# Substitutions in a minibinder against ribosomal protein bL21

The binder covers a largely hydrophobic patch of strands and adjoining loops on large ribosomal subunit protein bL21 from Candidatus Dojkabacteria. Valines, leucines, a phenylalanine and a proline make up much of this surface, with lysine supplying positive charge.

Target sequence: MKKSDKFAVIKINNAQFKVEEGSVVETNRLAGNEGDKMDITEVLLLSDSGKVSVGTPYVEKATVKAEIVEHIRGEKIRMMTYKAKARSRRRVGHRQELTKVKITKIS

Starting binder, a helical design of 91 residues: GLEEELFDLLIEGVLVIREAVEAGKVPMSAKELNELMEEPSPEELAKGITKAFKKAMETMRKYGIPEADEYEKRFKTLMKELEKELKEKNQ

This is the structural model for those sequences.
């Protein structure tokens, strides 16, 4: 096992992330400001020193603390250039809005 | 290491089963689901992973979970690599 020995699988915006303390994940835009702290209670699985608890639907008394690092916009051009030989895509100004979230504590 | 990859693969399989239970497609209790991850000790981790994998595969096949074939293929590949690595160290 890794030296940290602790990880969780959490759900944010209906996406699942395997995280350890210090992990940074990108998810669909969350409300709040940079530096805001949040508790994630939708913990699907918790592993501590190889002992695993599986949520049904969530692991009881498990909490993952996180902090909003920044809000970013995703790259739109990649979808349009996937078929570069065909043509430039018609201009549709749609970009993914994302939030970087840092996992500060898993308990 | 290969042991960590095997453990992570086991976790992926258990999460597939958990989602199917949540969706009502697999009639397993919370106790039964957590028993898939029952490990006796860190010293027996490799053996526990193998037992847990067999139970997870049996569950997936019993209830027709479509990920079963890919999951088994990935596990067998990792197990072959681990067995080869262990034999080389014991020589």

All structures and changes in binding described here come from computation, not measurement. Substitutions are always in the binder, and each mutant is compared with the working design, the best one up to that point.

## D8E + N34M

D8E + N34M is disfavored by the calculation. In the working design, D8 on helix 1 forms a salt bridge with target K18, and N34 on helix 2 hydrogen-bonds to the backbone of target V54. Glutamate keeps the charge but reaches further, while methionine lacks the amide. The mutant cannot be placed reliably, and either change could be responsible.

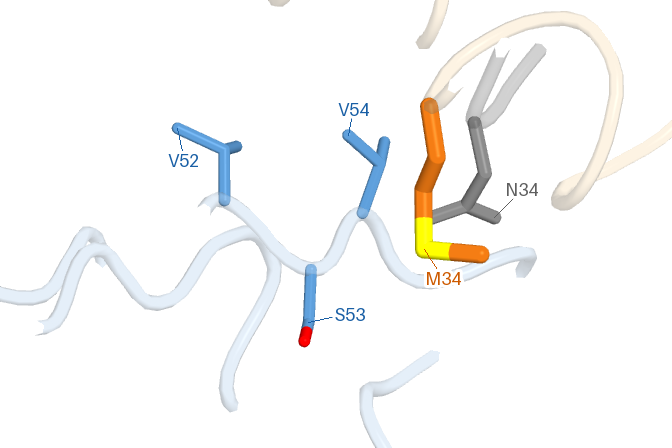
N34M near target V52, S53 and V54, with the old side chain gray, the new one orange and target residues blue. Each close-up shows one of several predicted models, with close polar atoms joined by dashes; a bond that most other predictions lack is treated as absent in the text.

## F7H + E19P + E39R

The predicted effect of F7H + E19P + E39R is negative. Binder F7 rests against target F7 and V52, a nonpolar setting that may suit histidine poorly. Binder E19 has no lasting contact and loop residue E39 only grazes target G50, but proline could disrupt helix 1. No dependable binding mode emerges.

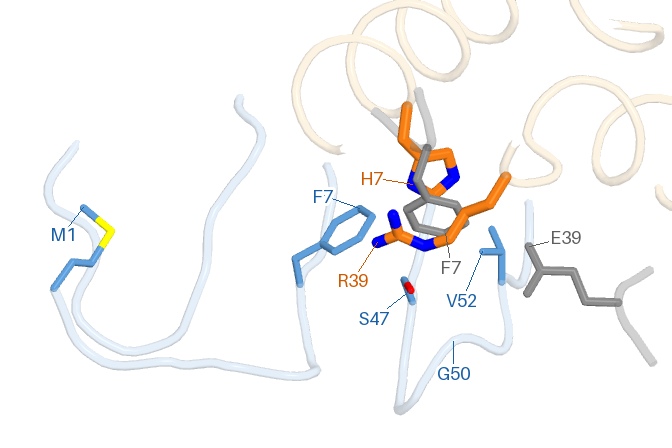
F7H and E39R with target M1, F7, S47, G50 and V52.

## D8S + L33M

D8S + L33M is expected to hurt. Serine cannot form the salt bridge to target K18, and a more flexible methionine replaces the leucine lying against target V54. Both are plausible costs, though the new contacts are uncertain.

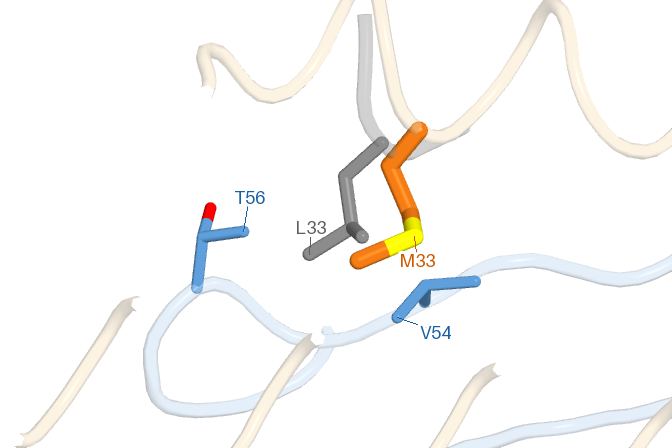
L33M overlaid on the earlier design's pose, beside target V54 and T56.

## F7L + L15V + E39F

F7L + L15V + E39F is predicted to be damaging. Binder L15 on helix 1 nestles among target V9, L44 and L45, which valine may be too short to reach. The binder also loses its ring at position 7 and gains one on a peripheral loop. With no trustworthy model of the complex, these effects remain conjecture.

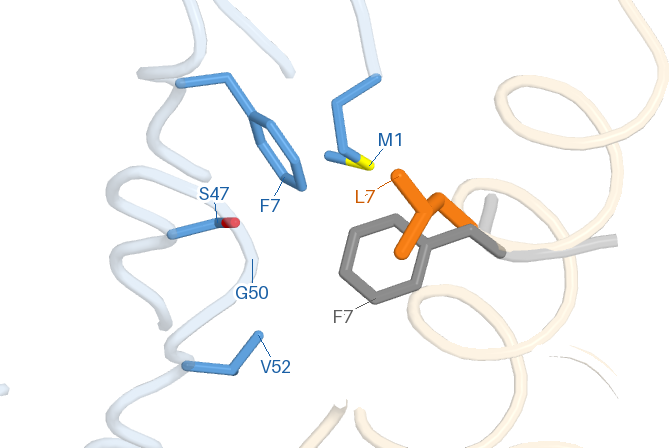
F7L superimposed on the earlier pose, with target M1, F7, S47, G50 and V52.

## L33Y

The calculation disfavors L33Y. Leucine provides a compact contact between helix 2 and target V54, and with tyrosine the binder has no well-defined placement. The larger, rigid ring probably fits this spot poorly.

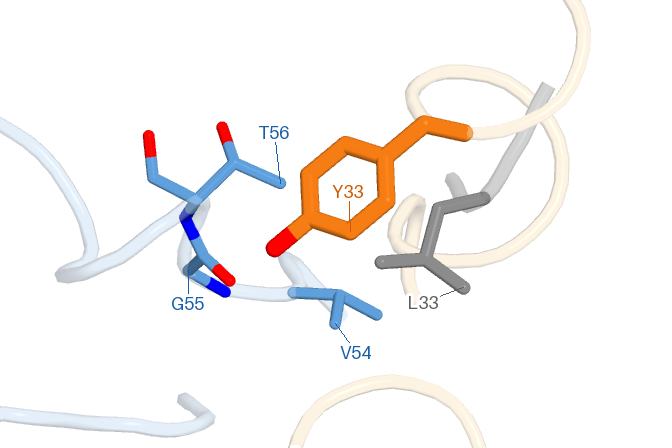
L33Y laid onto the earlier pose, near target V54, G55 and T56.

## N34V

N34V is predicted to be neutral. Valine trades the hydrogen bond to target V54 for packing along target V52, S53 and V54. Elsewhere, binder R18 gains a hydrogen bond to the backbone of target G55, while binder V14 and A30 lose touch with target V54 and T56, respectively. Gains and losses appear to cancel, and N34 stays.

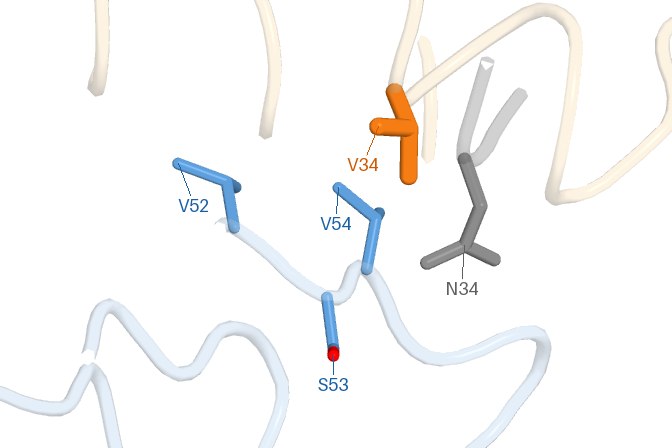
N34V alongside target V52, S53 and V54.

## R18I + E22R

Together, R18I + E22R are predicted to be deleterious. Binder R18 on helix 1 lies across target L44, V54 and G55 and hydrogen-bonds to the backbone of target P57, which binder E22 also touches. Isoleucine has neither arginine's reach nor its side-chain donors. That could explain the result, but the mutant's placement is unsure and E22R may contribute.

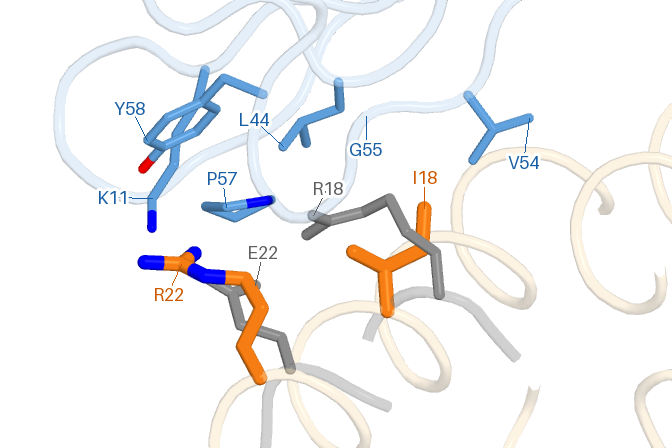
R18I and E22R with target K11, L44, V54, G55, P57 and Y58.

## F7Y + G13S

F7Y + G13S is predicted to be tolerated, without a gain. Tyrosine keeps the aromatic contact with target F7 but drops the one with target V52. Binder position 13 makes no lasting contact as glycine or serine. The pair is not carried forward.

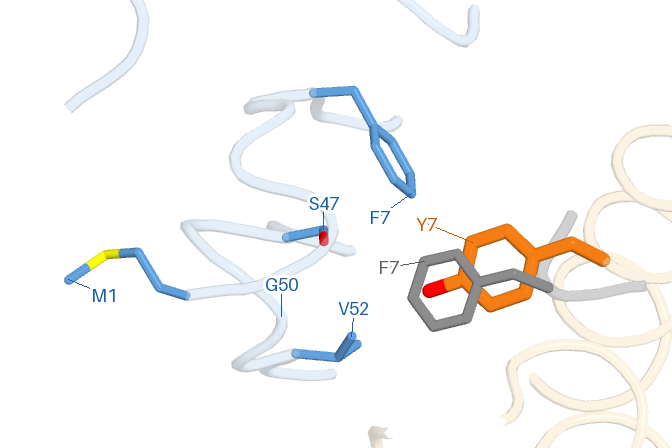
F7Y among target M1, F7, S47, G50 and V52.

## E4L + F7A + L15Y

E4L + F7A + L15Y has a negative predicted effect. Binder E4 only brushes target M1 and K2, so the other substitutions seem likelier causes. Alanine removes the ring that meets target F7, and tyrosine adds bulk where leucine meets target V9, L44 and L45. The modelled complex is too uncertain to show new contacts.

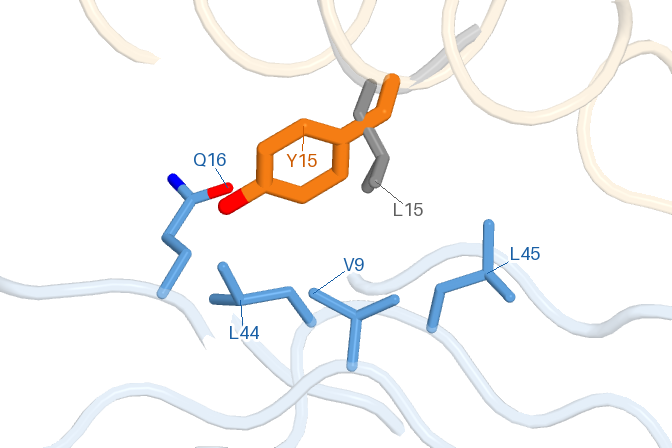
L15Y overlaid on the earlier pose, with target V9, Q16, L44 and L45.

## L15W

On its own, L15W is expected to hurt. Leucine's packing against target V9, L44 and L45 gives way to no convincing arrangement. Since tryptophan is also hydrophobic, size and shape are the likely problem.

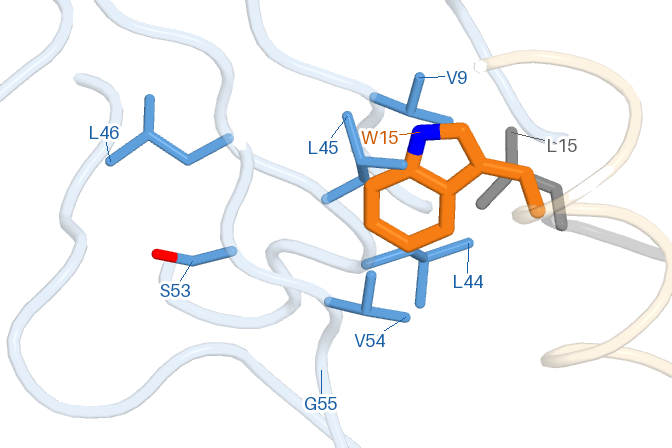
L15W placed on the earlier pose, amid target residues including V9, L44, L45 and V54.

## E44N

E44N is favored by the calculation and enters the working design. This binder loop position has no persistent contact with the target before or after, so the contacts do not explain the gain.

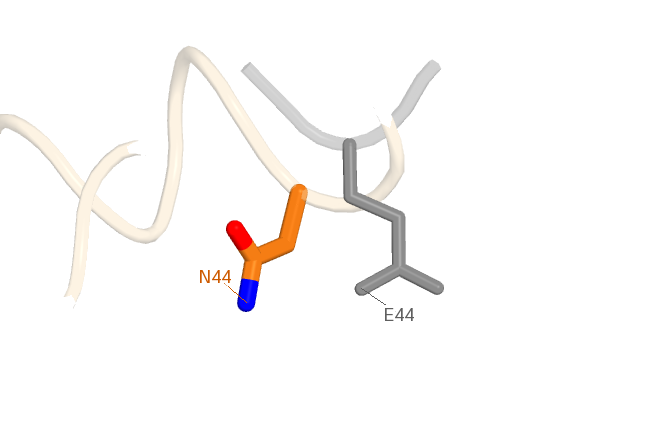
E44N, with no target residue close enough to draw.

## L15Y + N34K

L15Y + N34K is predicted to be strongly deleterious. Binder L15, now against target V9 and L45, again becomes a bulky aromatic. Lysine, long and charged, may also fail to reproduce asparagine's hydrogen bond to target V54. The mutant has no reliable bound position, and the cost cannot be divided between the two.

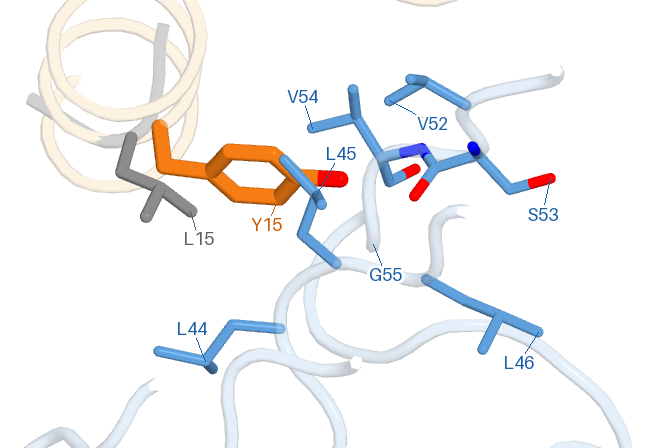
L15Y superimposed on the earlier pose, near target residues including L44, L45, V52 and V54.

## R18Y

The predicted effect of R18Y is strongly negative. Arginine combines packing on target L44, V54 and G55 with a hydrogen bond to the backbone of target P57. A stiff ring probably cannot do both jobs, although where the mutant would sit is unclear.

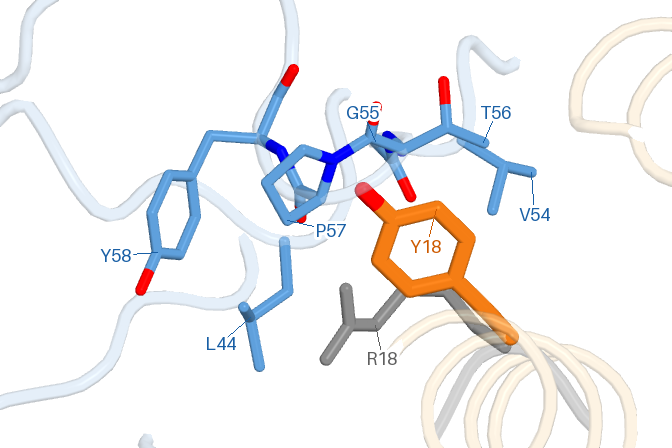
R18Y laid onto the earlier pose, with target L44 and V54 through Y58.

## P42D

P42D is predicted to be beneficial and joins E44N in the working design. Neither proline nor aspartate engages the target from this loop. An effect on the binder's own conformation is possible, but the interface offers no explanation.

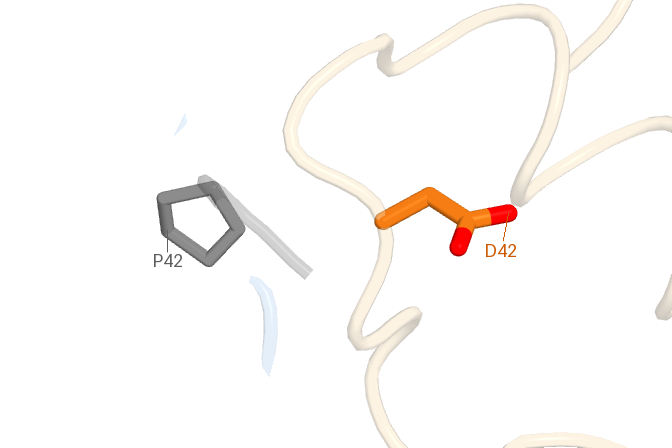
P42D, with the old binder laid onto the new pose and no target residue near enough to draw.

## K31E

The calculation is essentially indifferent to K31E. This helix 2 position holds no steady contact with either charge, which may be why the reversal matters little. The working design keeps lysine.

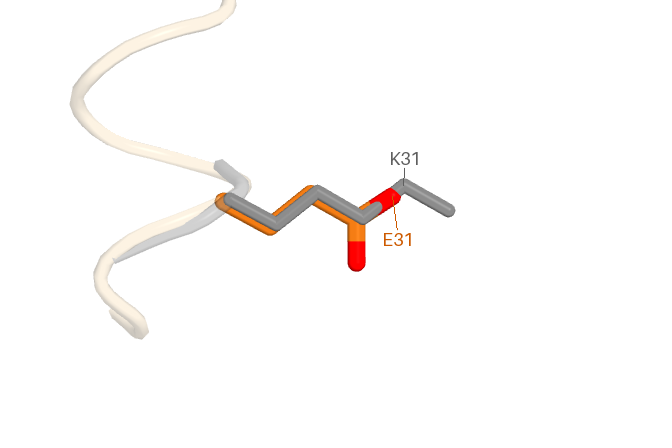
K31E, with no target residue within drawing range.

## F7Y + E58R

F7Y + E58R is expected to help, and both are kept. Binder F7 at this stage touches target M1 and F7, whereas tyrosine touches only the latter. Position 58 on helix 3 has no lasting contact either way. Binder I11, V14 and R18 also lose packing against target L45, V54 and L44, respectively, so the contacts do not account for the gain. F7Y was predicted neutral alongside G13S, but neither mutant isolates it.

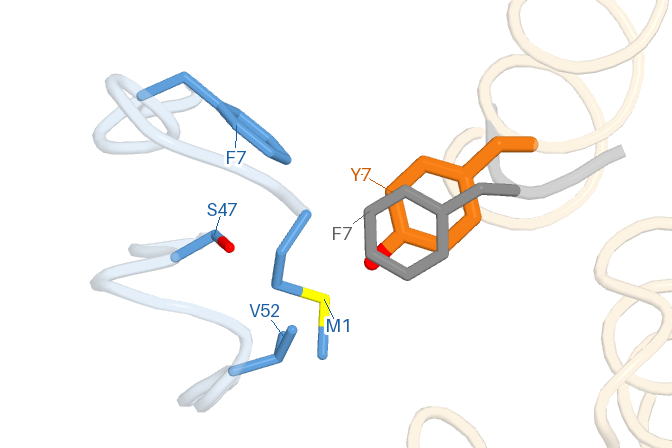
F7Y beside target M1, F7, S47 and V52.

## E22L + M37F + P40V

E22L + M37F + P40V is predicted to be advantageous, and all three are adopted. On helix 1, leucine keeps glutamate's contact with target P57 and adds target T56. On helix 2, phenylalanine keeps methionine's contact with target V52 and reaches target L45. Loop position 40 stays out of the interface. Binder R18 regains target L44 but stops packing against target G55, and binder A30 leaves target T56. Broader nonpolar coverage is a reasonable explanation, though no single substitution can be credited.

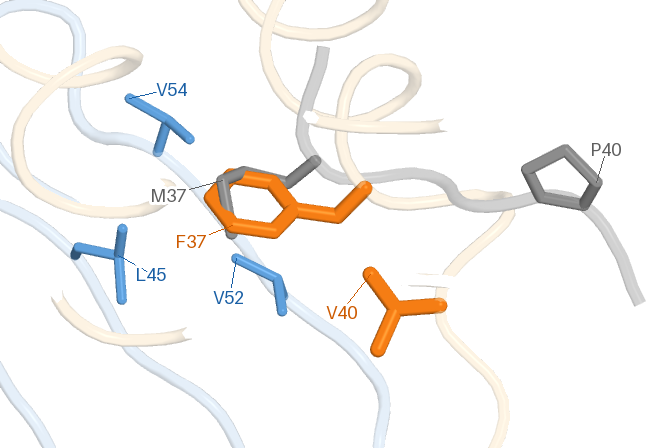
M37F and P40V with target L45, V52 and V54.

## F7Y + E22L + M37F + P40V + P42D + E44N + E58R

The best design overall carries these seven substitutions. The calculation strongly favors it over the start and models its interface with confidence.

Final sequence: GLEEELYDLLIEGVLVIREAVLAGKVPMSAKELNELFEEVSDENLAKGITKAFKKAMRTMRKYGIPEADEYEKRFKTLMKELEKELKEKNQ

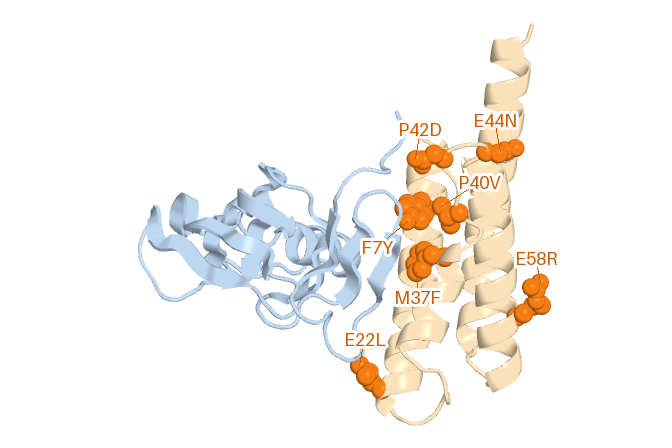
The whole final complex, with the target pale blue, the binder pale orange and side chains that differ from the start as orange spheres.

## What this target wants from a binder

The predictions favor closely fitted hydrophobic side chains on helices 1 and 2. These are an aromatic at 7 and isoleucine at 11 against target F7, leucine at 15 against target V9 and L45, and leucine at 33 against target V54. Leucine at 22 and phenylalanine at 37, favored as part of one mutant, cover target T56 and P57 and target L45 and V52, respectively.

Polar contacts complete the modelled interface. Binder E4 and D8 form salt bridges with target K18, and binder R18 hydrogen-bonds to the backbone of target G55 and P57. Position 34 accepts either asparagine, which bonds to the backbone of target V54, or valine, which packs instead. The predictions also favor P42D and E44N, away from the interface.

The clearest things to avoid are tryptophan at 15 and tyrosine at 18 or 33, each disfavored alone. Mutants with valine or tyrosine at 15, with histidine, leucine or alanine at 7, with methionine or lysine at 34, or without D8 are also disfavored, although those changes appear only in combination with others.